Student: What chemical problem does this site on a bacterial transposase DDE domain-containing protein pose?

Tutor: It is a mostly helical surface where a cluster of arginines adjoins leucines and a tryptophan. A binder has to cover greasy side chains while accommodating concentrated positive charge. All structures and binding outcomes here are computed predictions, not measurements.

Student: The target sequence is: MDFIPGRKNPKKNVAKKYYLCKSVYLYIDMGTDMTASALRKQIQELQWEAAGLLGLIKQRRPFIRGIVYPLRRKCGKTVCRCQEGHLHESWVLSVPAQGGKRMRTVPRGKRLTWQSLAGRYRRFRRARARLVKLFAAIIKLIDELERERTVSPPP

The starting 74-residue minibinder is: MSPEDRQELIDPLAHGQGFFERVLERAPDNPEARRIAREQLETFRRVKTDPDIDPEAAWQEQQRAHSEILKLLS

What does L70D do, in binder helix 3?

Tutor: Affinity is expected to stay about the same, so the start remains the incumbent. L70 grazes target Y25, while D70 grazes S23. As the binder shifts, its R26 gains a salt bridge to target E45, but its H15 loses hydrogen bonds to the target backbone, perhaps an even trade.

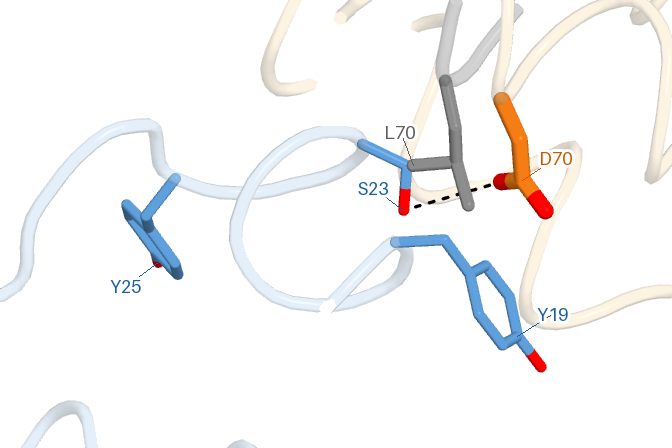
L70D near target Y19, S23 and Y25, with the old side chain gray, the new one orange and target residues blue. Here and below, any dashes link polar atoms that lie close in one sampled model; some don't hold up in repeat predictions, and the text doesn't count them.

Student: And Q63E, on the same helix?

Tutor: It is expected to enhance affinity greatly and becomes the incumbent. Q63 rests against target R126; after a shift, E63 lies against R130, and binder P12 also reaches target G52. A negative charge probably suits this arginine-rich patch.

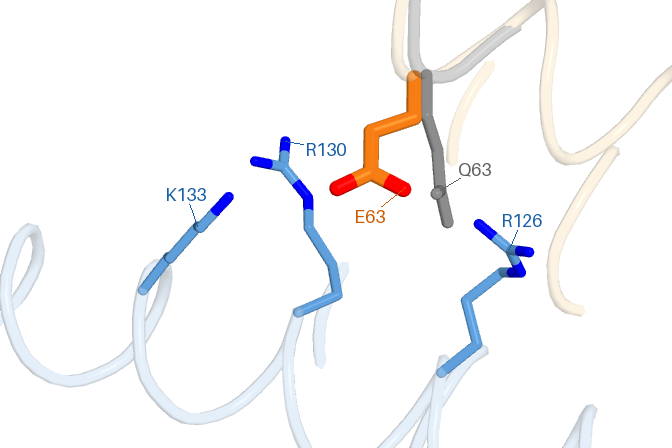
Q63E with target R126, R130 and K133.

Student: What about R22M and E25A in helix 1, with E56Y in helix 3?

Tutor: A large loss of affinity is expected, with no reliable binding arrangement. In the incumbent, binder R22 touches target E45, binder E25 has no lasting contact, and E56 forms salt bridges with target R122 and R123. Losing those bridges may matter, but the mutations are not separated.

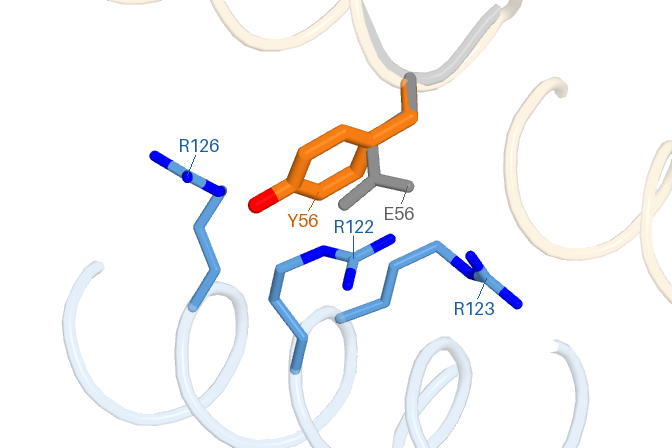
E56Y laid onto the earlier pose, with target R122, R123 and R126.

Student: Q60I together with L70D?

Tutor: The pair is expected to reduce affinity sharply, and the binder cannot be placed with confidence. Q60 lies along target R126, and L70 has no stable partner in the incumbent. These contacts do not explain the drop.

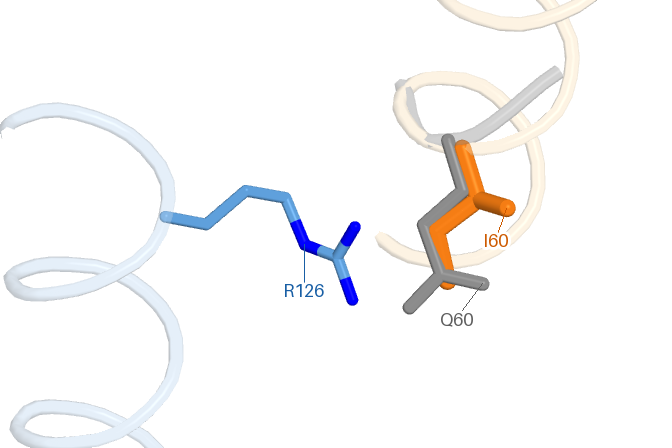
Q60I laid onto the earlier pose, with target R126.

Student: How does L9M fare in helix 1?

Tutor: It is expected to reduce affinity. Both side chains lean on target R123, so the contacts give no clear reason. Branched leucine may fit there better than flexible methionine.

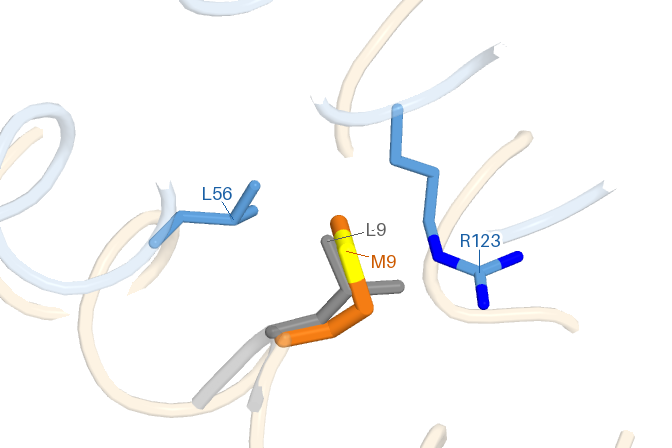
L9M with target L56 and R123.

Student: And E56Q with L73Y, both in helix 3?

Tutor: Much weaker binding is predicted, without a dependable structure. Glutamine keeps roughly the shape of E56 but lacks the charge that pairs with target R122 and R123. L73 only brushes target C21, though a bulky tyrosine there could share the blame.

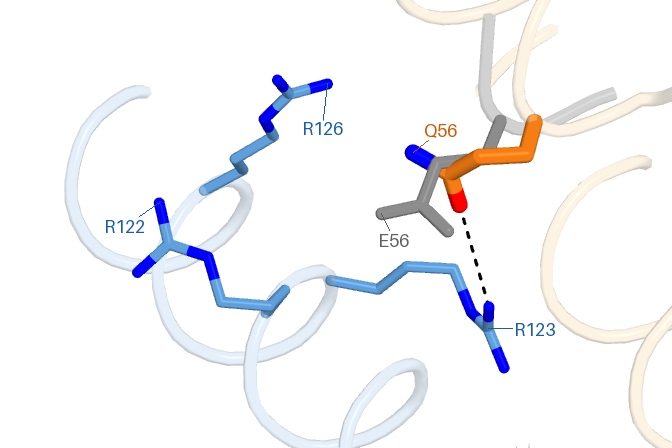
E56Q with target R122, R123 and R126.

Student: What of E8Y, H15Y and R26K, all in helix 1?

Tutor: They are expected to reduce affinity greatly, leaving the binder's position uncertain. Binder E8 pairs with target R61, and R26 with E45. H15 nestles against target W48, A51 and G52, hydrogen bonding to the backbone. Tyrosine may be too large for that spot, but any of these mutations could be responsible.

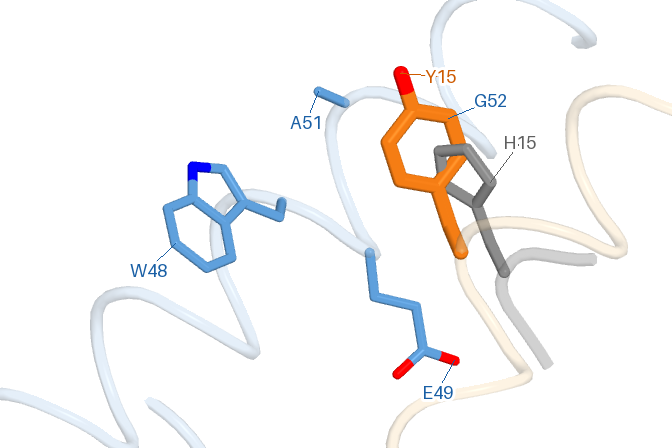
H15Y with target W48, E49, A51 and G52.

Student: What does E56M do alone?

Tutor: Expected affinity falls steeply, and no trustworthy complex emerges. Methionine could lie along target R123 but cannot form salt bridges with it or R122. This single mutation suggests that the charge of E56 matters.

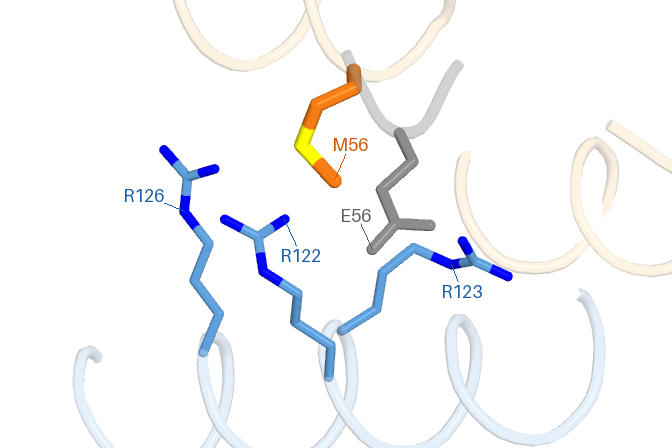
E56M with target R122, R123 and R126.

Student: And D5E, early in helix 1?

Tutor: It is expected to reduce affinity severely, with no settled placement. D5 forms salt bridges with target R61, R120 and R123 and a hydrogen bond with S116. Glutamate keeps the charge, so its extra methylene probably puts the carboxylate out of position.

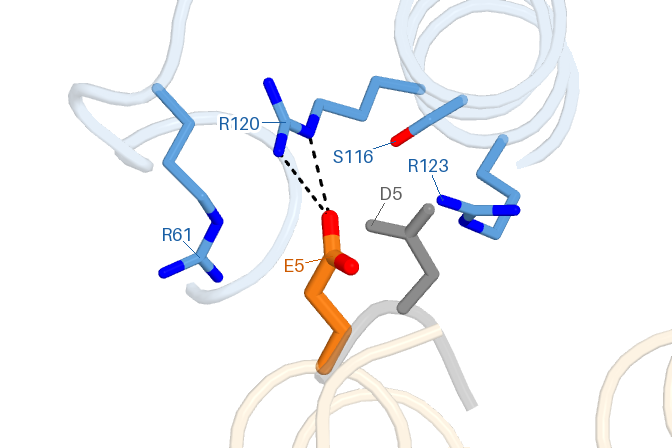
D5E with target R61, S116, R120 and R123.

Student: How about H15Y with A27E in a loop and H66N in helix 3?

Tutor: Predicted affinity is far lower, and the binding geometry is unreliable. Neither A27 nor H66 consistently touches the target in the incumbent. That points toward the loss of H15's fit against target W48 and G52, without proving it.

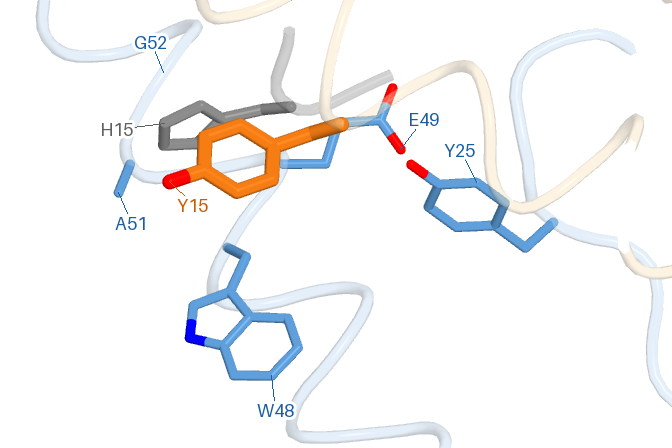
H15Y with target Y25, W48, E49, A51 and G52.

Student: Q60I with H66Q?

Tutor: This design is expected to enhance affinity greatly and takes over as incumbent. I60 lies against target R126 as Q60 does, perhaps covering its hydrocarbon stem better. Q66 lightly touches target E49, where H66 has no regular partner. Since Q60I fares badly alongside L70D, context matters, and neither mutation earns sole credit.

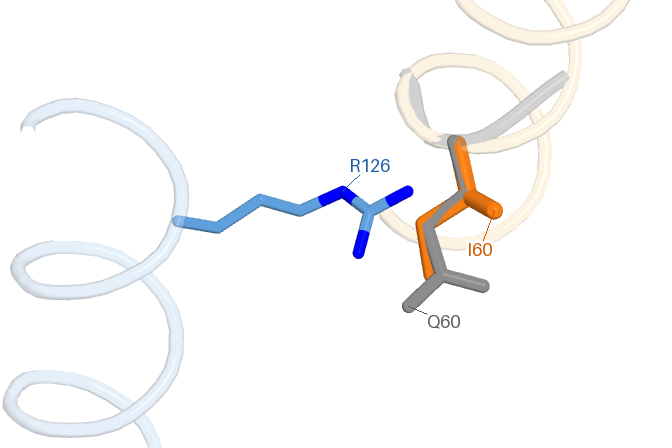
Q60I with target R126.

Student: What about E8A and P12V in helix 1, plus L70D?

Tutor: Together they are expected to enhance affinity, and all pass into the new incumbent. A8 gives up the salt bridge to target R61 and only skims L56 and Q59. P12 touches target G52 and L56, whereas V12 meets L53 and L56, plausibly a better hydrophobic fit. D70 now rests on target Y25.

The binder shifts, too: its Q66 hydrogen bonds to target R130, while its D5 settles against R120 and lets go of R61 and S116. Individual contributions remain unknown.

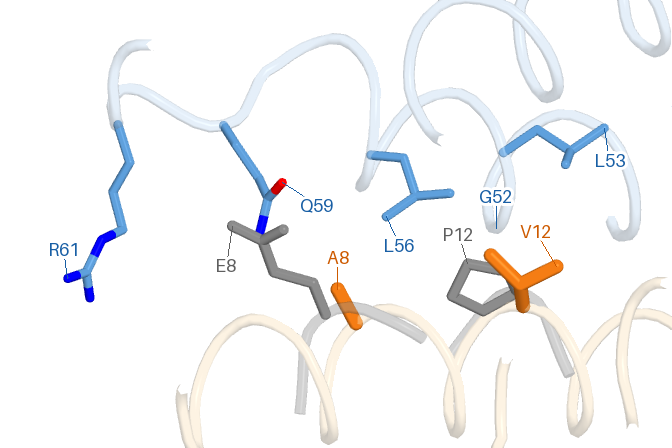
P12V and E8A with target G52, L53, L56, Q59 and R61.

Student: And H15R, E63Q and L73M?

Tutor: That combination is expected to reduce affinity. The binder shifts, with R15 keeping the hydrogen bond to the backbone of target W48 but trading A51 for E49. M73 loses a faint touch on target Y25. Q63 offers target R126 a hydrogen bond in place of E63's salt bridge, a plausible cost given the earlier result with Q63E.

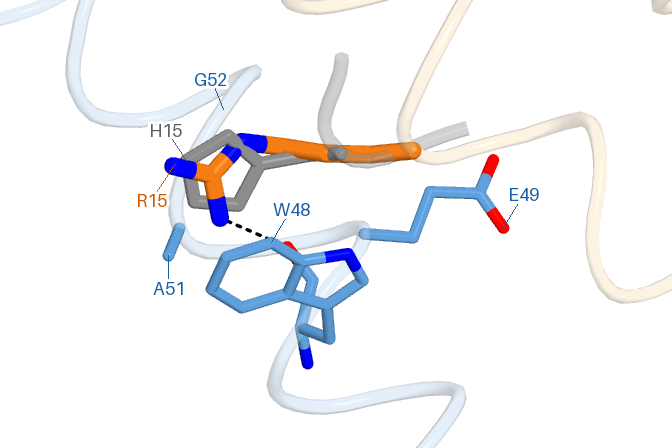
H15R with target W48, E49, A51 and G52.

Student: What happens with E56K and I60V?

Tutor: A large reduction in affinity is expected, and the binder sits differently. K56 pairs with target E49 instead of R122 and R123, while V60 meets W48 instead of R126. Repulsion between the lysine and the arginines may drive the move.

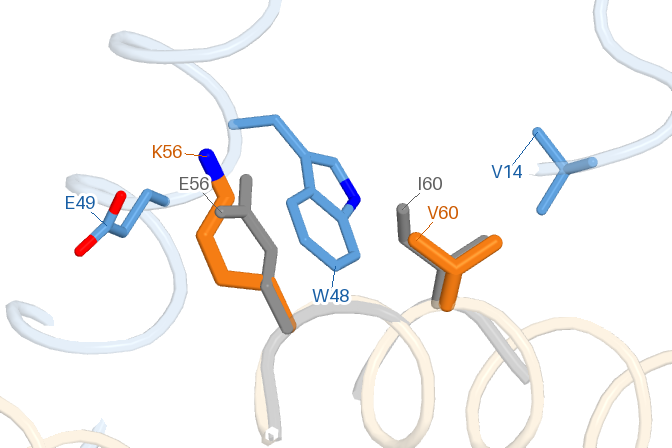
E56K and I60V, with the old binder laid onto the new pose, near target V14, W48 and E49.

Student: H15F, E25R and E56L?

Tutor: They are expected to reduce affinity heavily, and no convincing arrangement appears. Phenylalanine cannot make H15's side-chain hydrogen bonds, and leucine cannot make E56's salt bridges. Binder E25 only glances off target C21. Losing the acid at 56 might suffice, as E56M suggests.

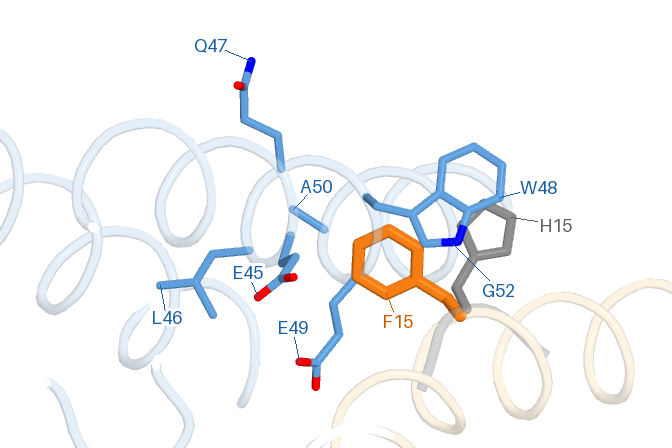
H15F laid onto the earlier pose, with target residues including W48, E49 and G52.

Student: And E4A, near the start of helix 1?

Tutor: Expected affinity drops a long way, with the complex left uncertain. Alanine removes a salt bridge to target R61. With binder positions 5 and 8 no longer pairing with that arginine, it may depend on E4.

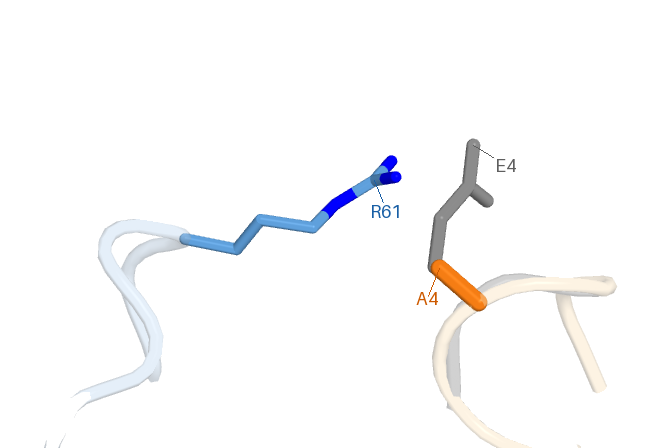
E4A laid onto the earlier pose, with target R61.

Student: What does R22E do?

Tutor: It is expected to reduce affinity greatly, and the binder finds no reliable position. R22 lies against target E45 and forms a salt bridge with it. Reversing the charge likely turns attraction into repulsion.

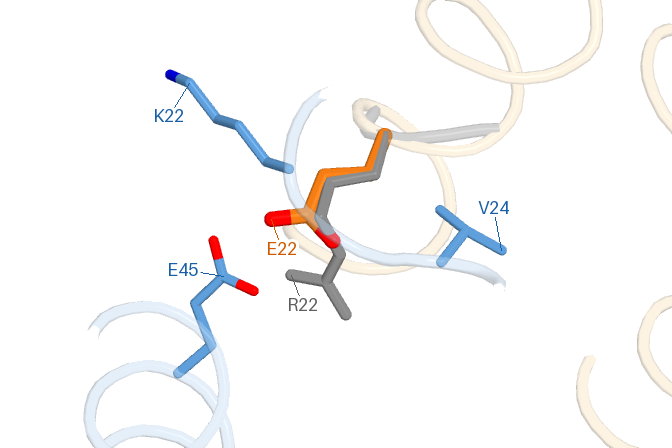
R22E laid onto the earlier pose, with target K22, V24 and E45.

Student: Which design is best overall?

Tutor: The incumbent carrying E8A, P12V, Q60I, Q63E, H66Q and L70D. Its interface is confidently modelled, and it is expected to bind far better than the start.

Its sequence is: MSPEDRQALIDVLAHGQGFFERVLERAPDNPEARRIAREQLETFRRVKTDPDIDPEAAWIEQERAQSEIDKLLS

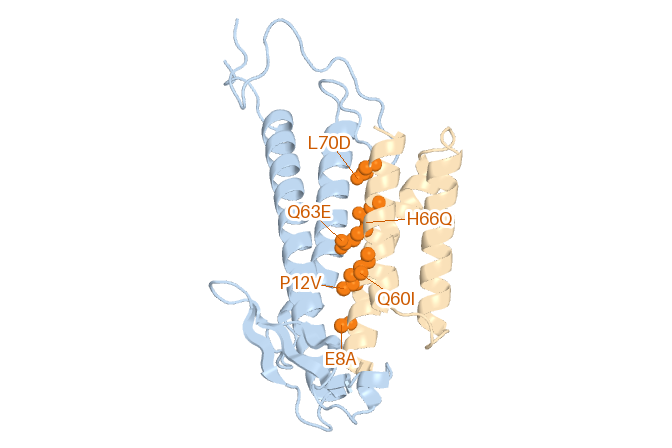
The final complex, with the target pale blue, the binder pale orange and side chains that differ from the start as orange spheres.

Student: So what does this target want from a binder?

Tutor: The predictions favor acids facing its arginines: binder E4 at target R61, the short D5 at R120 and R123, E56 at R122 and R123, and E63 at R126. Target E45 favors a positive partner, binder R22.

Hydrophobic contact comes from binder L9 and I60 along the arginines, and from V12 and the never-varied W59 on target L53 and L56. Histidine appears to suit binder position 15, beside target W48, though it is never changed alone. Binder Q66 adds a hydrogen bond to target R130.

The predictions argue against removing the acid at binder position 4 or 56, lengthening D5, putting methionine at 9, or making 22 negative. Designs with phenylalanine or tyrosine at 15 also fare poorly.